Designing a minibinder for a PRC-barrel domain-containing protein

The target is a PRC-barrel domain-containing protein from Paracoccaceae.

Target sequence: MTEDLIATTETVRASSVTGTDVFNLQGDKIGTVDDIVIDKKSGAARYAVMSFGGFFGIGETYHPLPWEKLSYDSRLAGFVVDLDKQKLEAAPRFERGNDPDWRDPRFAADLRMYYGIPPML

Starting binder sequence: SNFLERVVEKSKQVVLKYLSPEYRQKLENLADKIKAKIKEKNIPKDEGEEHAKELLDVFKNFASEQMSPSEAKKAFKELDKAVDEEIEEFRKNQ

Predicted complex (target, then binder):
């Protein structure tokens, strides 16, 4: 049986993804996409980097999000993630200038474990 | 003193309770930067509550980076309470 991946024809420039708001399931803004981490070999987006918190540029933190956890919602003009405030407070994060080693398979595994690959995939 | 500066001071005092002495100056520097920014921005009163929630998140982020997970969890509970009380007091005085 051939798996028929119905490829979405929707494409987006990376520059349009950065700066896009991120919302929780309740429609509350929780952050903004700061960057995208791309697999050099395949060209696939591996992570979105969401900026969270901060007060006029003071105290922002950055949260790597597995790309597959983001769903774009045109009504909100932004991405939606299933991420409540308590889960976000405990989530893997880093400060500006202290990026994780994006190539480290342990980082990838830990991040995947925290956010869970949906069991119905 | 103004509302947001009180939020900063209350949040700093909560974090100080759980913070190892070697990080106290880093916390003081953070608080000083925030207070300077509050004065620089001349924030309207009707935006104060939103910014108090931002400040809550700033101090929570600081705590989570500078403490054990168990200490940070205690600090988070006290930060929530302290900032909620300041917001409620702010609402009463509007």
């Amino acid at each position: 049986m051939t798996e028929d991946l119905i490829a979405t024809t929707e494409t987006v420039r990376a520059s349009s993804v950065t700066g896009t708001d991120v919302f929780n399931l309740q429609g509350d803004k929780i952050g903004t996409v700061d960057d995208i981490v791309i697999d050099k070999k395949s060209g696939a987006a591996r992570y979105a980097v969401m900026s969270f918190g901060g007060f006029f540029g003071i105290g922002e933190t950055y949260h790597p999000l597995p790309w597959e956890k983001l769903s774009y919602d045109s009504r909100l003009a932004g991405f939606v993630v299933d991420l409540d405030k308590q889960k976000l407070e405990a989530a893997p994060r880093f400060e500006r200038g202290n990026d994780p080693d994006w190539r480290d398979p342990r980082f990838a595994a830990d991040l995947r474990m925290y956010y869970g690959i949906p069991p119905m995939l | 003193s103004n509302f947001l500066e009180r939020v900063v001071e209350k949040s700093k005092q909560v974090v100080l309770k759980y913070l190892s002495p070697e990080y106290r100056q880093k916390l003081e520097n953070l608080a000083d930067k925030i207070k300077a920014k509050i004065k620089e921005k001349n924030i309207p009163k009707d935006e104060g509550e939103e910014h108090a929630k931002e400040l809550l998140d700033v101090f929570k982020n600081f705590a989570s980076e500078q403490m054990s997970p168990s200490e940070a969890k205690k600090a988070f509970k006290e930060l929530d309470k302290a900032v909620d009380e300041e917001i409620e007091e702010f609402r009463k005085n509007q």

Every structure and effect on binding below is a computed estimate, not a measurement.

1. We assess K37->Y + E54->L; the mutant is predicted to underperform the starting design by far. Binder K37, in helix 2, originally lies against target F55, F56 and I58, while binder E54, in helix 3, grazes target G54 and F55. The mutant cannot be placed reliably on the target, so neither edit can be singled out.

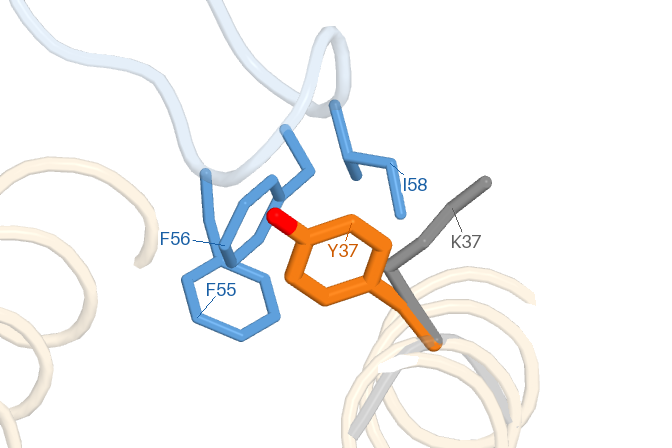
K37->Y laid onto the earlier pose, with the old side chain gray, the new one orange and target F55, F56 and I58 blue. These views use one predicted model apiece and draw its polar contacts as dashes; some don't hold up in repeat predictions, and the text doesn't count them.

2. With I34->L, the predicted complex stays about as strong as before. Both side chains pack from helix 2 against target F55 and I58. Leucine matches isoleucine in size and hydrophobicity, which probably explains the tolerance. We keep I34.

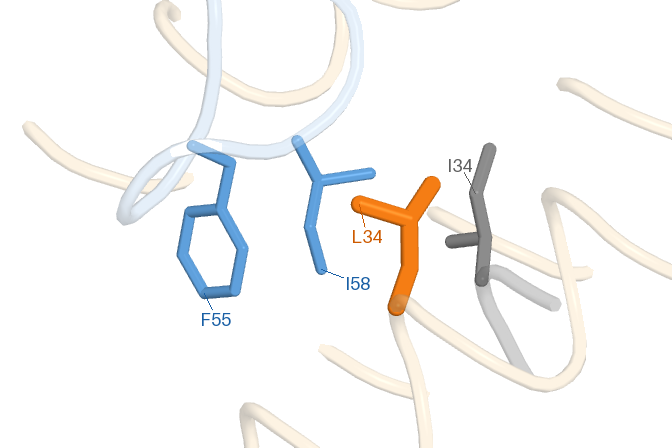
I34->L with target F55 and I58.

3. Should Q66->R be adopted, the target is expected to be held more tightly. Binder Q66, in helix 3, has no lasting contact, whereas arginine forms a salt bridge with target E95. The close approach of binder E65 to that same glutamate also disappears, so attraction seems to replace repulsion. This mutant becomes the best design so far.

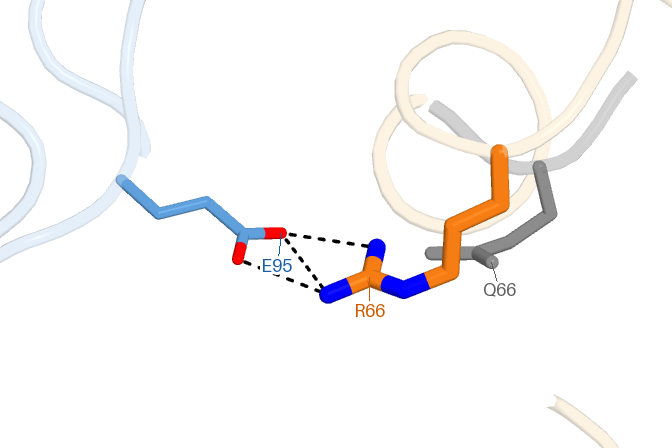
Q66->R with target E95.

4. We assess L30->A + I38->F; in the prediction, the binder falls far behind the best design so far. In helix 2, L30 only brushes target I58, and I38 rests against target F55. No dependable binding arrangement emerges for the mutant. A rigid ring at 38 may crowd F55, but the pairing leaves the cause open.

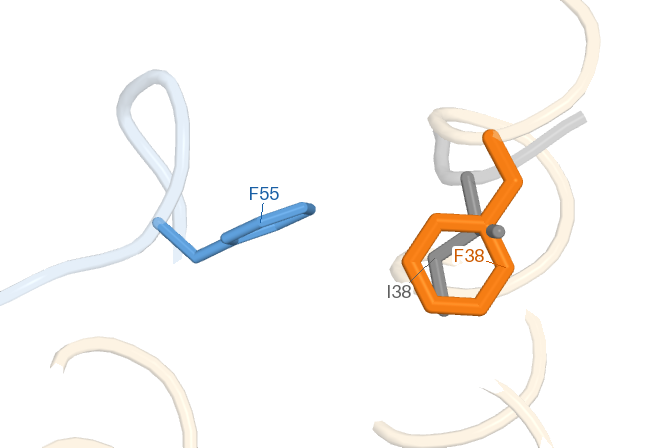
I38->F with target F55.

5. Owing to I34->R + E54->L, the modelled complex weakens greatly. Binder I34 had covered target F55 and I58, with binder E54 at the fringe of that patch, and the mutant's placement is uncertain. Burying a charge among hydrophobic groups is generally costly, though E54->L, shared with mutant 1, could also be responsible.

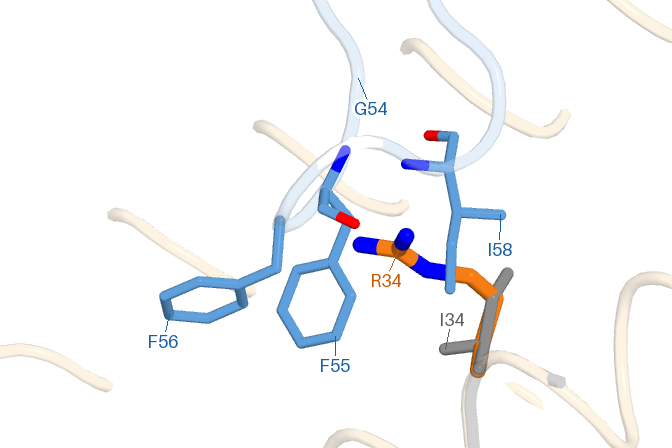
I34->R laid onto the earlier pose, with target G54, F55, F56 and I58.

6. Should G48->Q + D57->Q be adopted, the predicted hold on the target tightens. Both sit in helix 3, where position 48 has no steady contact before or after. Binder D57 touches target F52 and pairs with target K85, but also lies near the like-charged E89. Glutamine gives up both charge interactions and packs against target F52 and G53.

Nearby, binder V58 gains contact with target F55, and binder N61 trades a hydrogen bond to target R93 for one to the backbone of target F52. Binder K60, however, now lies close to the positive K85. Better packing may explain the gain, but so may a steadier helix, since glutamine favors helices more than glycine does. Both edits are carried forward.

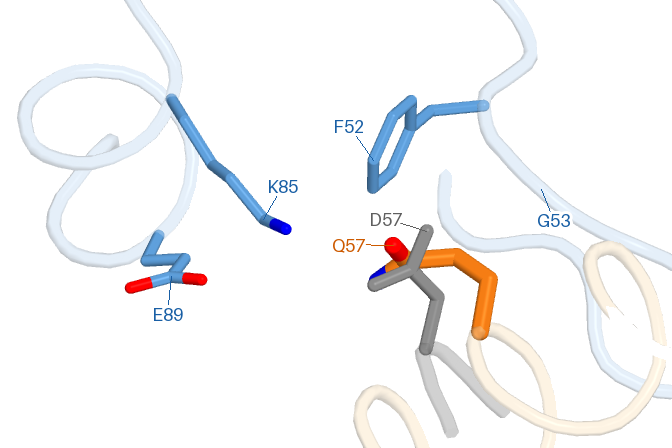
D57->Q with target F52, G53, K85 and E89.

7. We assess E65->L; the binder is predicted to outperform the best design so far. In that design, binder E65 in helix 3 lies against target R93 and E95 and forms a salt bridge with R93. Leucine keeps the packing without the bridge. Nonpolar contact with the carbon stems of these side chains, with no negative charge beside E95, is plausibly worth more than the ion pair. We keep L65.

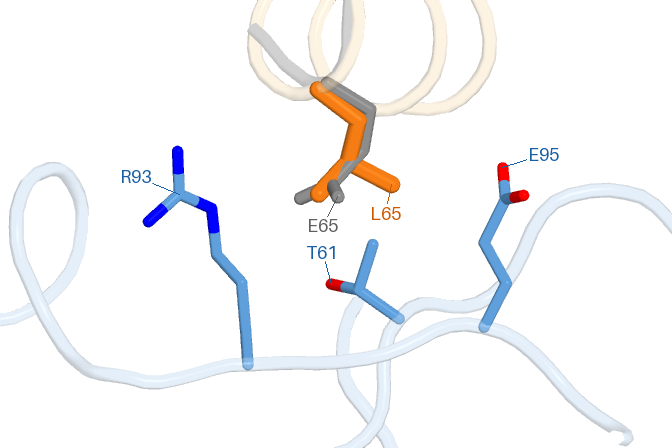
E65->L with target T61, R93 and E95.

8. With I34->M, the computed strength of the complex is essentially unchanged. Methionine covers target F55 and I58 as isoleucine and leucine do, suggesting that the site accepts a medium hydrophobic side chain regardless of branching. I34 stays.

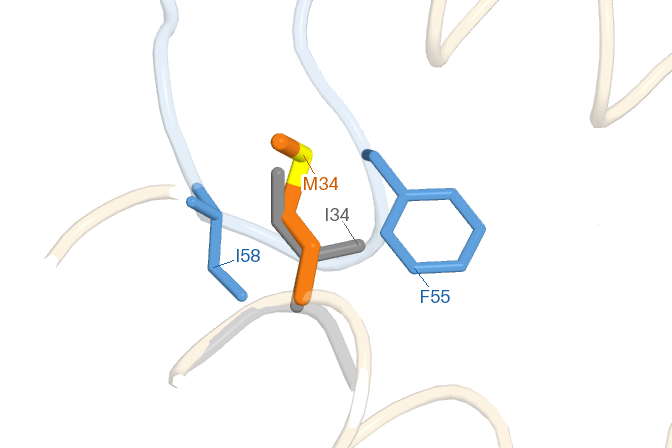
I34->M with target F55 and I58.

9. Should Q57->K be adopted, the target is expected to be held more weakly. Lysine keeps the glutamine's contact with target F52 and also touches target G53, so lost packing does not explain the result. Extra positive charge near target K85 and binder K60 is a possible cause. We retain Q57.

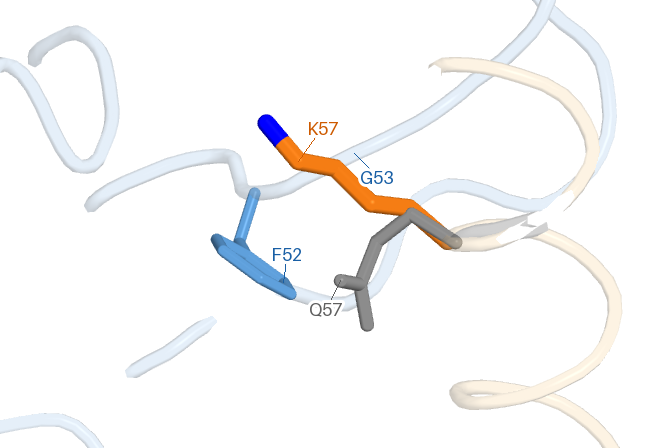
Q57->K with target F52 and G53.

10. We assess Q57->W; the binder is predicted to perform much like the best design so far. Tryptophan extends beyond target F52 to L88 and E89. Binder N61 gains hydrogen bonds to target T61 and R93, and binder D80 pairs with target K85. However, binder V58 loses target F55 and G59, and N61 releases the F52 backbone. Gains and losses appear to cancel, and the edit is not kept.

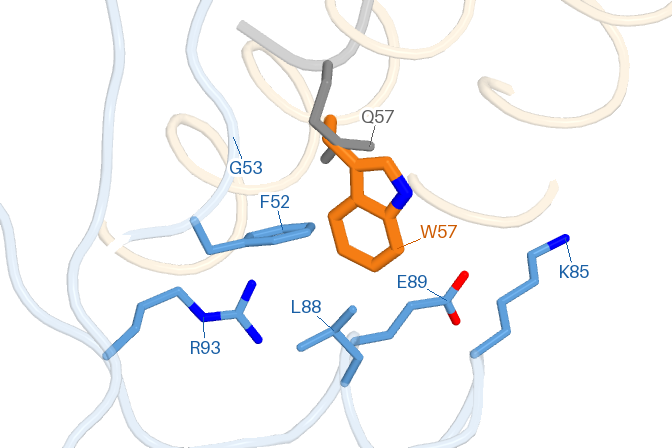
Q57->W with target F52, G53, K85, L88, E89 and R93.

11. With L30->A + K60->E, the modelled complex holds about as well as before. Alanine drops the faint contact with target I58. Glutamate, in helix 3, removes the like-charge pairing with target K85 but scarcely reaches it, and binder L65 picks up target T61. Neither edit is kept. Tolerance of A30 here points toward I38->F as the trouble in mutant 4, although the background differs.

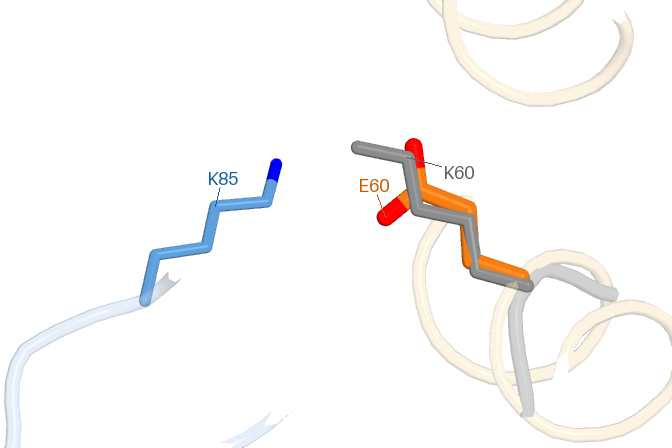
K60->E with target K85.

12. Should Q57->F be adopted, the predicted hold on the target becomes far weaker. Phenylalanine still meets target F52, but binder V58 loses target F55. Binder N61 gains a hydrogen bond to target R93 while losing those to the backbone of target F52 and G59. Tryptophan, though larger, preserves the G59 bond and adds contacts of its own, so this ring may disturb its neighbors without similar compensation. Q57 remains.

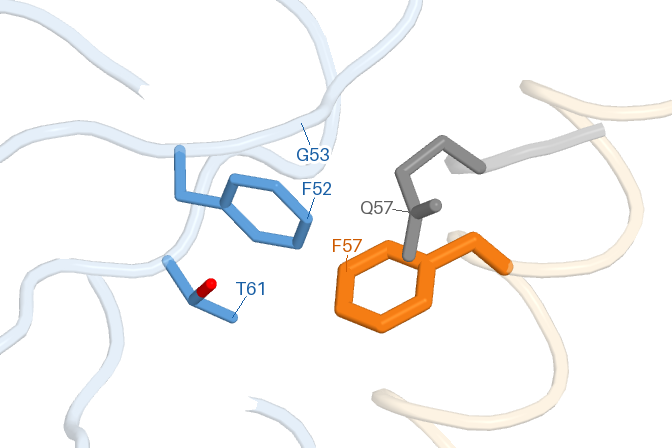
Q57->F with target F52, G53 and T61.

13. We assess V58->Q; the binder is predicted to underperform the best design so far by a wide margin. Binder V58, in helix 3, nestles against target G54, F55 and G59. Glutamine keeps the glycines and hydrogen-bonds to the backbone of target I58, but loses F55. Binder I34 also loses target I58, and binder N61 exchanges its bond to the target G59 backbone for one to target T61. A longer, polar side chain seems to unsettle the fit of this loop, so we keep valine.

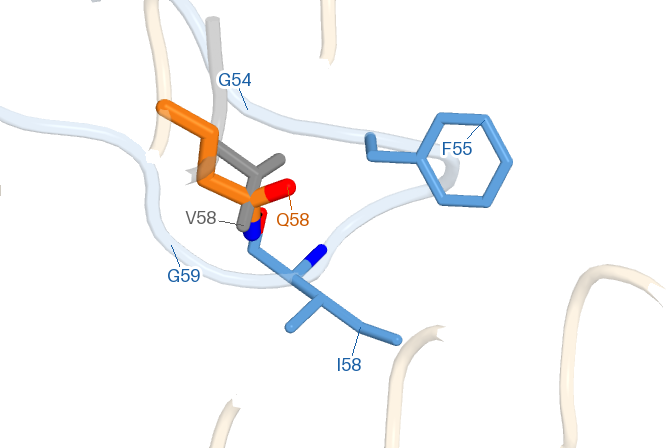
V58->Q with target G54, F55, I58 and G59.

14. With K41->D + F76->Y, the predicted complex stays about as it is. In helix 2, K41 lies along target F56, which the shorter aspartate hardly reaches. In helix 4, tyrosine meets target E89 just as phenylalanine does. Binder K37 loses target I58, and the backbone of binder S64 loses its hydrogen bond to target R93. These contacts may be peripheral, unless the edits offset each other. Neither is kept.

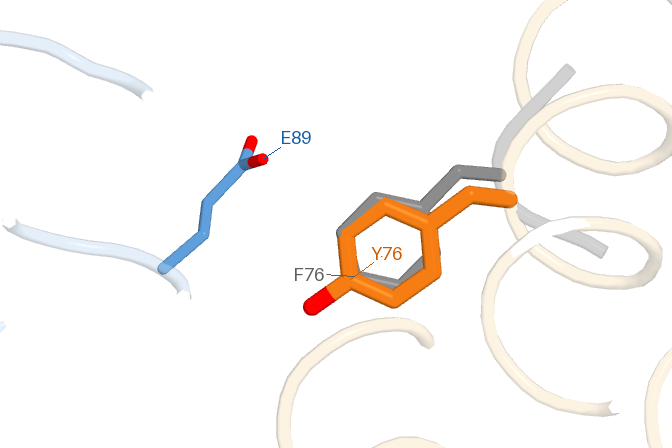
F76->Y with target E89.

15. Should I34->R + E54->A be adopted, the target is expected to be held much more weakly. The mutant has no trustworthy position on the target, leaving no new contacts to compare with the packing of binder I34 on target F55 and I58. The echo of mutant 5 makes arginine suspect, but both mutants also remove binder E54, which may matter despite its light contact. The edits are dropped.

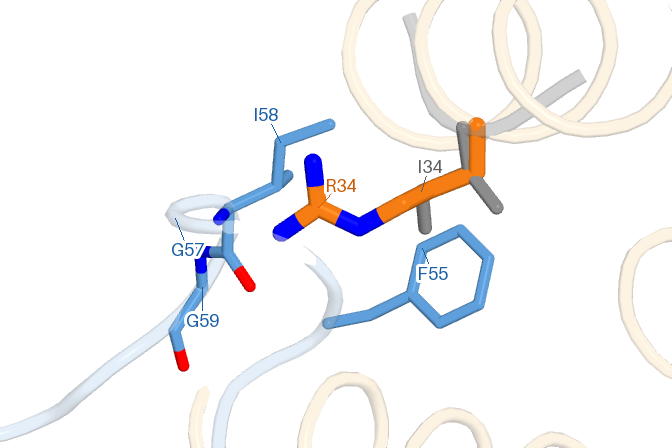
I34->R laid onto the earlier pose, with target F55, G57, I58 and G59.

16. We assess I34->W + K60->Q; the binder is predicted to fall far short of the best design so far. Tryptophan still covers target F55 and I58 and adds a hydrogen bond to the I58 backbone, while Q60 no longer engages target K85. Binder K26 gains a salt bridge with target E95, but binder K37 and I43 lose target F55, and binder V58 loses target G59. Since mutant 11 tolerates replacing K60, the bulky ring is the likelier cause, though it is not tested alone. Neither edit is kept.

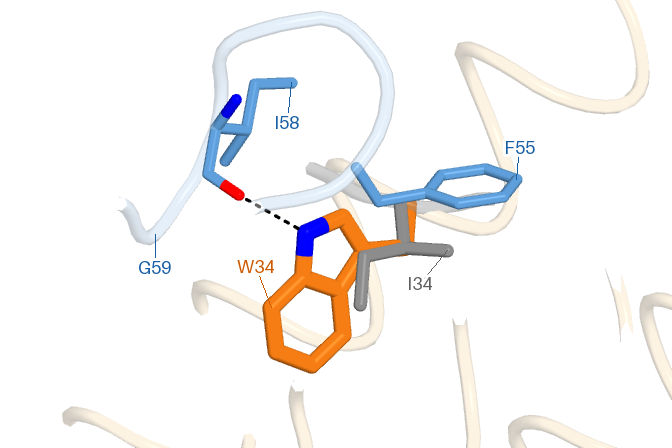
I34->W, with the old binder laid onto the new pose, beside target F55, I58 and G59.

The best design overall is mutant 7, carrying G48->Q + D57->Q + E65->L + Q66->R, and it is predicted to bind far better than the start.

Final binder sequence: SNFLERVVEKSKQVVLKYLSPEYRQKLENLADKIKAKIKEKNIPKDEQEEHAKELLQVFKNFASLRMSPSEAKKAFKELDKAVDEEIEEFRKNQ

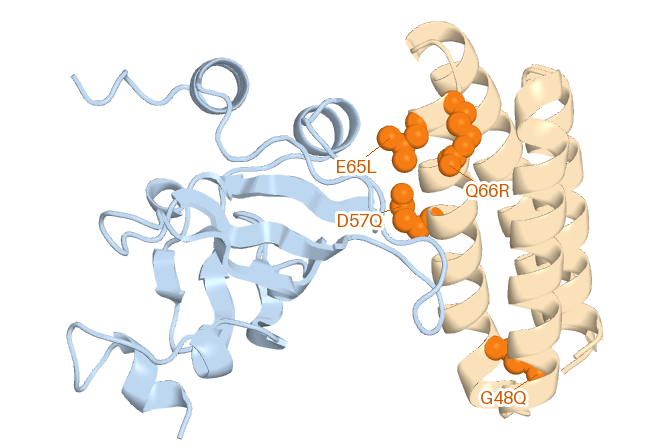
The final complex, with the target pale blue, the binder pale orange and side chains that differ from the start as orange spheres.

The predictions favor a binder that cradles the target's hydrophobic loop residues F55, F56 and I58, using I34, K37, I38, H51, L55 and V58. Position 34 suits isoleucine, leucine or methionine, and position 58 suits compact, nonpolar valine. Beside them, the predictions favor neutral glutamine at binder 57, with tryptophan about equal, and an N61 able to hydrogen-bond to the target's backbone, particularly at G59. Toward target R93 and E95, they favor leucine at binder 65 and arginine at 66.

They disfavor lysine or phenylalanine at binder 57 and glutamine at 58. On the weaker evidence of paired edits, they also caution against arginine or tryptophan at 34, aromatic rings at 37 and 38, and removing E54.